The target is the probable transcription termination protein NusA from Archaea, or possibly one domain of it: MAKIKFDFDHMKFMALFEKITRTSVKDCIIDENQITFIIKWDNIGKAVGKNGSNVKLLERKLGKKIRIIKFDDDCAQFTQNLIYPLRNVMVEKEDNDIIITGPDTKTKALLIGRNSQNLRKLESILKRYFEIGDVKVQ

The starting binder is a nanobody: QVQLVESGGGLVQAGGSLRLSCAASGSVFSIGAMGWYRQAPGKERELVAAILILSGTTYYADSVKGRFTISRDNAKNTVYLQMNSLKPEDTAVYYCAALGLDPLKEYWGQGTQVTVSS

This is the structural model for those sequences.
Amino acid sequence: MAKIKFDFDHMKFMALFEKITRTSVKDCIIDENQITFIIKWDNIGKAVGKNGSNVKLLERKLGKKIRIIKFDDDCAQFTQNLIYPLRNVMVEKEDNDIIITGPDTKTKALLIGRNSQNLRKLESILKRYFEIGDVKVQ
Amino acid sequence: QVQLVESGGGLVQAGGSLRLSCAASGSVFSIGAMGWYRQAPGKERELVAAILILSGTTYYADSVKGRFTISRDNAKNTVYLQMNSLKPEDTAVYYCAALGLDPLKEYWGQGTQVTVSS
């Protein structure tokens, strides 16, 4: 189980992201083949750059695929941003739980992932910013 | 190449304050982040606070939030760590670190001792 903590690699990726995109980064999540940058105050288009130019440069410099996601203070909306590009999915907060509904068996399987790995990762990211219980797919 | 010069460490009673300084010189245009790490005897070096140079965005370890403040003076290429409400657990060697972005390289200061007595 990977612990997400701020360290020197996170500083490196975030500093380079801000230099290349000229946007303010909130956080980054480092996976084996992908880095996800979370921004809050700037629009995604500015960060991506014209014709994806900033993403392409970041991918070349960092040797990993780059994903950019906008933070939202509303937990349900941020969950929706995290699961993009999955569509026709309802996300609601019920008590302390996050409930993700539908639309079909294929989409729900993608949300959960093998051995629930995608669901557990989604929970871990959300718990960095919000006080929540479980994330459930129905 | 970047050189980091730290100052401001010392002995202080619990509840007291110290201000650490770290001046960067050399190829400073490439620096994208600066921060403070600490290492207590028998423990791993841990990040205390960091600042992203371009945006000014700051990050803090949970153990120091509300007590420590990182700041910088762009004109002097200097970062500061204001440490308030110090506890014996804050006793450590404090290291300034900088991240160069072209090339991607870590720079470290020599360390400055901070000792908090009860």

The site is largely helical. Target Phe8, Met11, Met14, Ala15 and Leu16, with Phe6 on a loop, form a hydrophobic surface accompanied by Lys12, Glu18 and Lys19. The nanobody covers it with CDR2, CDR3 and some framework. Numbering is sequential along each chain. Every structure and outcome here is computed, and none is measured.

The first round puts phenylalanine in place of Ala98 in CDR3, and is predicted to weaken binding. The alanine only grazes target Phe8, and the ring finds no lasting partner, so the bulk apparently buys nothing. The starting design remains the running best.

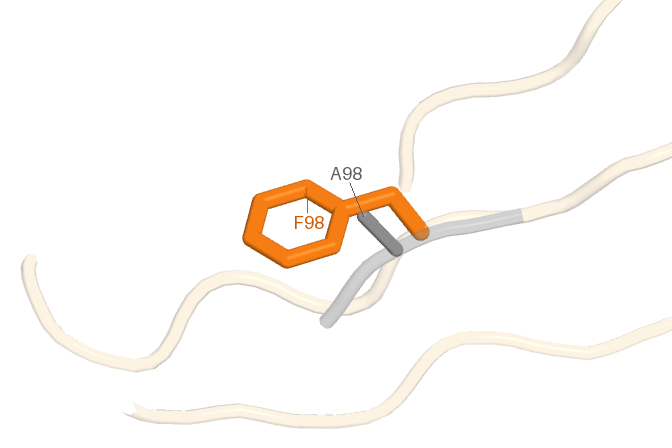
Phenylalanine in place of Ala98, with the old side chain gray and the new one orange; target residues, blue in these close-ups, are too distant to be drawn. Throughout, dashed lines are the polar contacts of just the one model drawn; the discussion ignores those that don't recur across predictions.

Glycine in place of Tyr59 in CDR2 leaves predicted affinity about the same and is not kept. The tyrosine lies against target Phe6 and Met14 and hydrogen-bonds to the Lys26 backbone, whereas glycine just brushes Phe6. Those contacts seem dispensable here, though binder Leu47 picks up target Asp7.

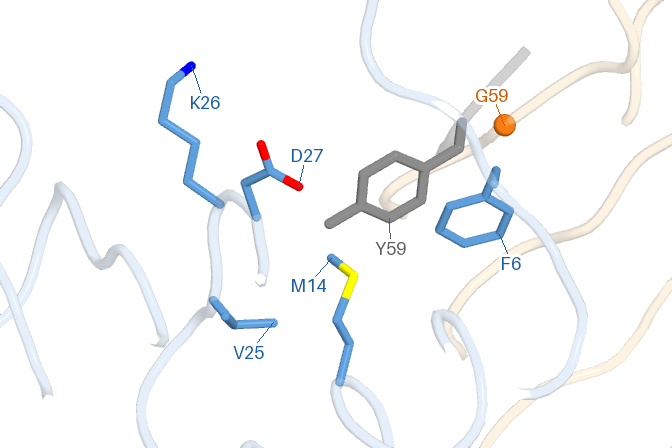
Glycine in place of Tyr59, with target Phe6, Met14 and Lys26.

Phenylalanine in place of Leu54 in CDR2, with arginine in place of Glu106 in CDR3, is expected to enhance affinity. The leucine touches target Glu18 and Lys19; the ring keeps Glu18 and reaches the loop at Arg22 and Thr23. Residue 106 meets target Phe8 either way, and binder Asp62 gains a salt bridge to target Lys3. The ring's broader face may help, but the edits are not separated. Both enter the running best.

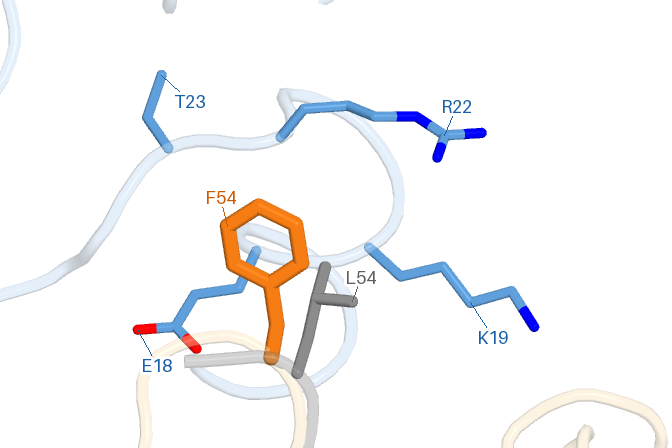
Phenylalanine in place of Leu54, with target Glu18, Lys19, Arg22 and Thr23.

Arginine in place of Phe54 and lysine in place of Leu101 in CDR3 bring a large predicted loss. No reliable binding mode emerges. The leucine rests on target Ala15, Leu16 and Lys19, so both edits put positive charge where a hydrophobic group meets a basic target residue, a plausible source of trouble.

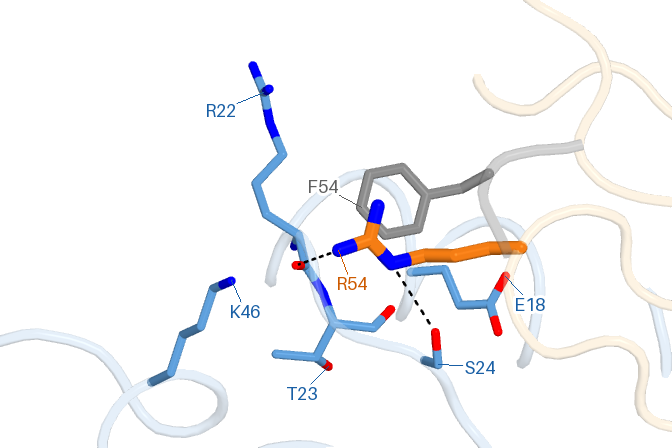
Arginine in place of Phe54, with target Glu18, Arg22, Thr23 and Lys46.

With valine in place of Tyr59 and tyrosine in place of Leu101, the nanobody is a much poorer predicted binder. Valine touches target Phe6 and Met11 but gives up Met14 and the Lys26 hydrogen bond. Tyr101 keeps the leucine's partners and even hydrogen-bonds to the target's Ala15 backbone. The contacts do not readily explain so large a drop.

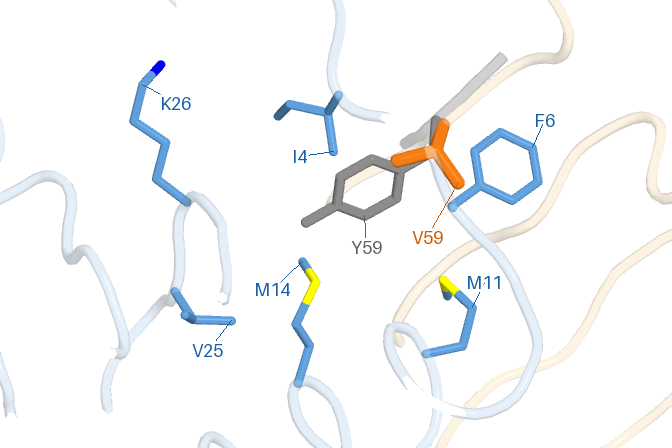
Valine in place of Tyr59, with target Phe6, Met11, Met14 and Lys26.

Lysine in place of Ser55 in CDR2, together with histidine in place of Tyr59, is expected to reduce affinity. The serine hydrogen-bonds to target Glu18, including through the backbone. Lysine trades this for a bond to the target's Arg22 backbone and brings its charge near target Lys46, while histidine retains only Phe6. Lost bonds and repulsion could both contribute.

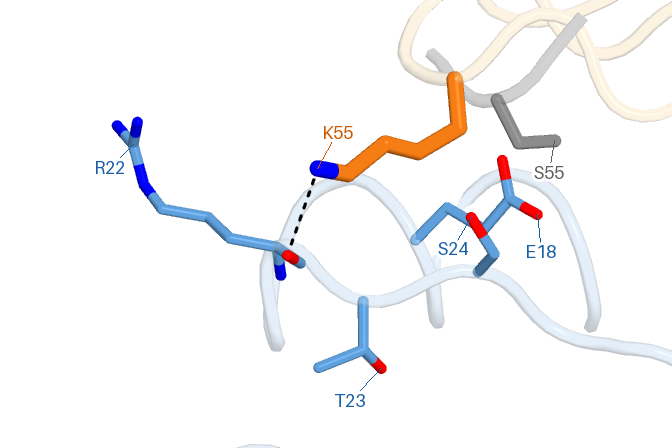
Lysine in place of Ser55, with target Glu18, Arg22, Thr23 and Ser24.

Phenylalanine in place of Thr57 in CDR2 makes no appreciable predicted difference and is set aside. The threonine hardly reaches target Glu18, while the ring settles on Phe6 and Met14. However, binder Ala50 loses Phe6 and binder Tyr59 loses Met14, so contact may merely be changing hands.

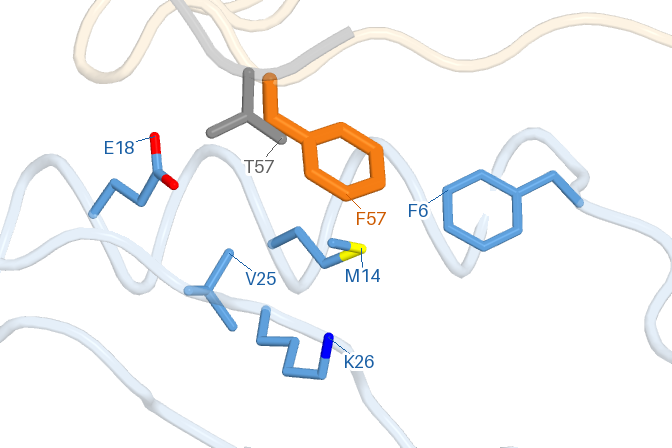
Phenylalanine in place of Thr57, with target Phe6, Met14 and Glu18.

Serine in place of Phe54 is a predicted loss. Packing against target Glu18, Arg22 and Thr23 shrinks to a faint touch on Glu18, and the salt bridge to target Lys3 disappears. This single edit suggests that the ring's coverage matters.

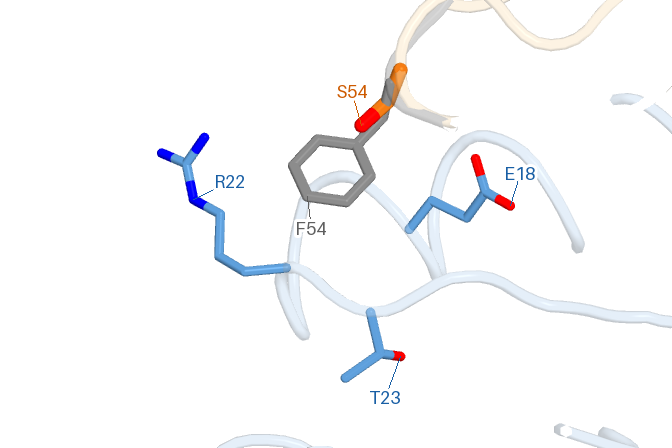
Serine in place of Phe54, with target Glu18, Arg22 and Thr23.

Threonine in place of Ser55 and alanine in place of Leu101 are predicted to weaken binding severely. The complex cannot be modelled with confidence. Alanine is probably too short to span target Ala15, Leu16 and Lys19, and threonine's extra methyl might disturb the bonds to Glu18; either could be responsible.

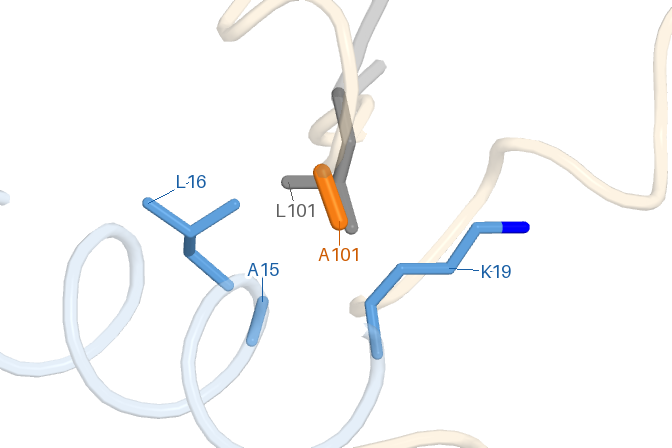
Alanine in place of Leu101, with target Ala15, Leu16 and Lys19.

Another round puts serine in place of Gly32 in CDR1 and glycine in place of Leu52 in CDR2, for a steep predicted loss. Again the placement is uncertain. Gly32 just skims target Ala15, while Leu52 covers Ala15 and Glu18. Removing the leucine could leave a hollow, and serine could crowd the helix.

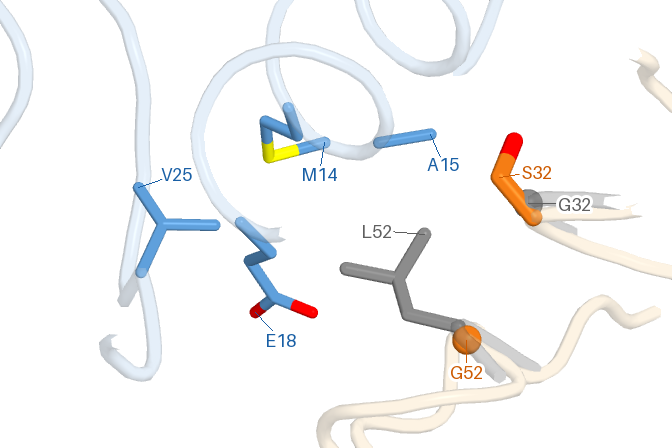
Glycine in place of Leu52 and serine in place of Gly32, laid onto the earlier design's pose, with target Met14, Ala15 and Glu18.

Phenylalanine in place of Ala50 in CDR2, with tryptophan in place of Phe54, leaves expected affinity essentially unchanged. Phe50 adds target Met14 to the alanine's Phe6 and Met11. Tryptophan finds only the partners phenylalanine already has, and the salt bridge to target Lys3 goes. The edits may be neutral or may cancel, and the pair is dropped.

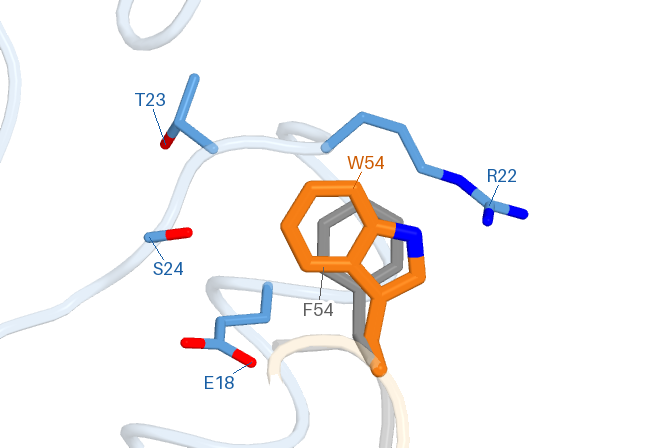
Tryptophan in place of Phe54, with target Glu18, Arg22 and Thr23.

Arginine in place of Ser30 in CDR1 and asparagine in place of Leu101 make a poorer predicted binder. The serine is marginally in touch with target Lys19, and arginine holds no contact. Asparagine keeps target Leu16 and Lys19 but loses Ala15. A polar amide probably suits this patch less well, despite a new salt bridge from binder Asp102 to target Lys61.

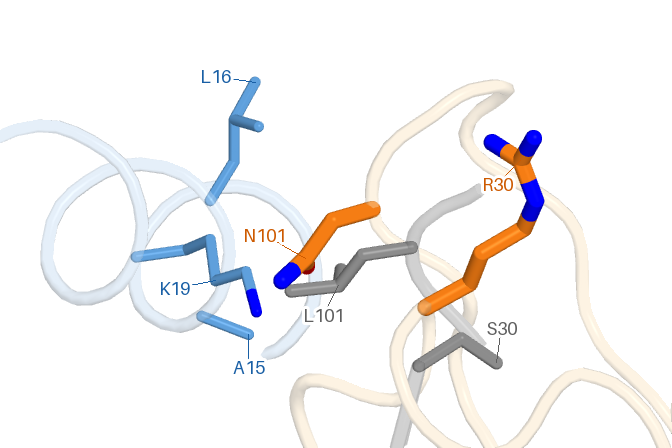
Asparagine in place of Leu101 and arginine in place of Ser30, with target Ala15, Leu16 and Lys19.

Phenylalanine in place of Ala50, now with methionine in place of Leu99 in CDR3, is a predicted gain. The nanobody shifts on the target. Phe50 meets target His10, Met11 and Met14, and Met99 exchanges Phe8 for Met11 while keeping Lys12. Binder Leu52 and Leu104 gain target Met14 and Leu16, respectively, though the Lys3 salt bridge is lost. Flexible methionine may help the ring seat, but neither edit is tested alone. This becomes the running best.

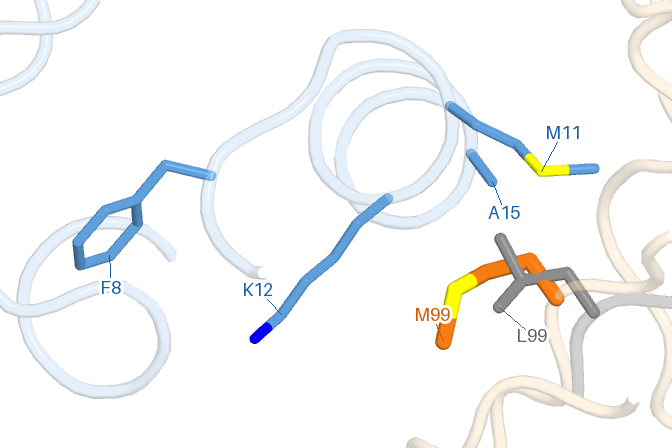
Methionine in place of Leu99, with target Phe8, Met11, Lys12 and Ala15.

On this background, phenylalanine in place of Thr57 is predicted to strengthen binding, and it is kept. The threonine's hydrogen bond to target Ser24 gives way to packing on Phe6 and Met14. Binder Phe50 and Tyr59 relinquish Met14, but Tyr59 gains target Lys5 and a hydrogen bond to the Phe6 backbone. Since the same edit was neutral earlier, its value seems to depend on the new neighbours and shifted pose.

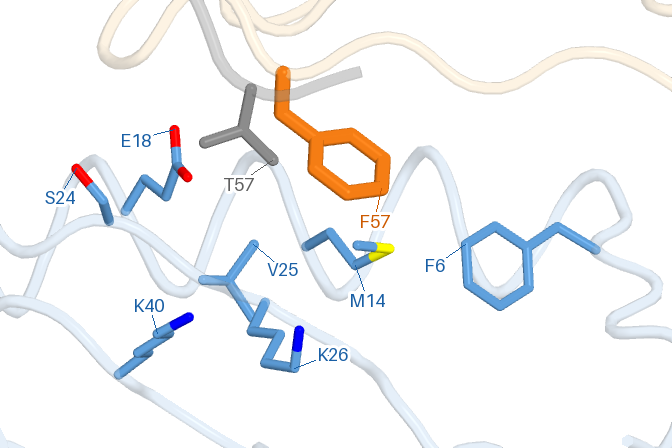
Phenylalanine in place of Thr57, with target Phe6, Met14 and Ser24.

Valine in place of Tyr59, this time alone, is expected to reduce affinity. It still touches target Phe6 but loses Lys5 and the backbone hydrogen bond, and binder Phe57 comes away from Phe6. The tyrosine, replaceable by glycine in the starting design, now appears to support the aromatic cluster.

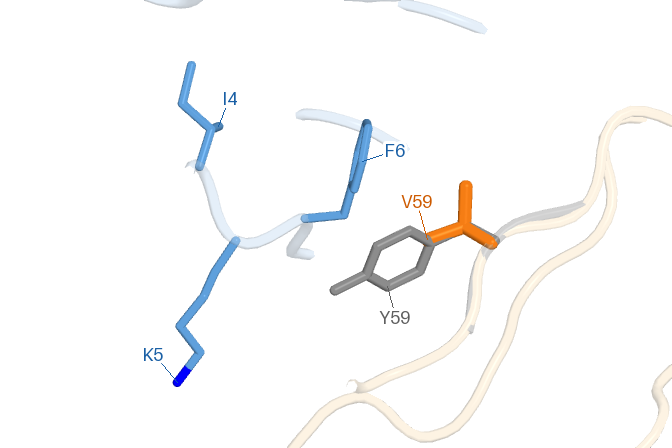
Valine in place of Tyr59, with target Ile4, Lys5 and Phe6.

Lysine in place of Arg106 gives a comparable predicted binder. Both long, basic side chains lie against target Phe8, so the guanidinium group seems inessential. The running best keeps its arginine.

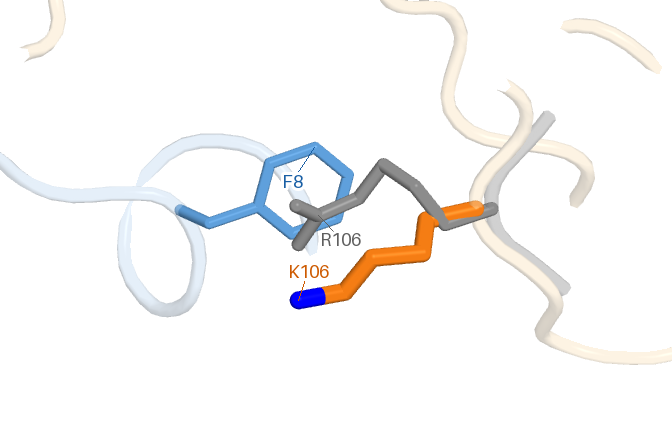
Lysine in place of Arg106, with target Phe8.

The best design overall carries Phe50, Phe54, Phe57, Met99 and Arg106. It is a far better predicted binder than the start, with a confidently modelled interface.

Its sequence is: QVQLVESGGGLVQAGGSLRLSCAASGSVFSIGAMGWYRQAPGKERELVAFILIFSGFTYYADSVKGRFTISRDNAKNTVYLQMNSLKPEDTAVYYCAAMGLDPLKRYWGQGTQVTVSS

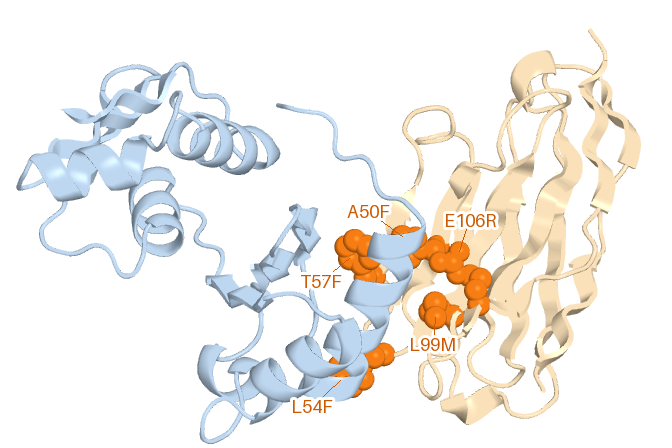
The whole final complex, with the target pale blue, the binder pale orange and the side chains that differ from the start as orange spheres.

For this target, the predictions favor an aromatic-rich CDR2. Binder Phe50, Phe57 and Tyr59 together cover target Phe6, Met11 and Met14, with the tyrosine also bonding to the backbone, while Phe54 spans Glu18, Arg22 and Thr23. They also favor keeping Leu52 over target Ala15, a small Ser55 bonded to Glu18, and Leu101 across Ala15, Leu16 and Lys19, although these three were only changed in paired edits. Methionine fits at binder position 99 against target Lys12, and arginine or lysine serves at 106 against Phe8. The things to avoid are bulk at binder position 98, a small polar residue at 54, valine at 59 once the cluster has formed and, more tentatively, positive charge at 54, 55 or 101, near the target's own basic residues.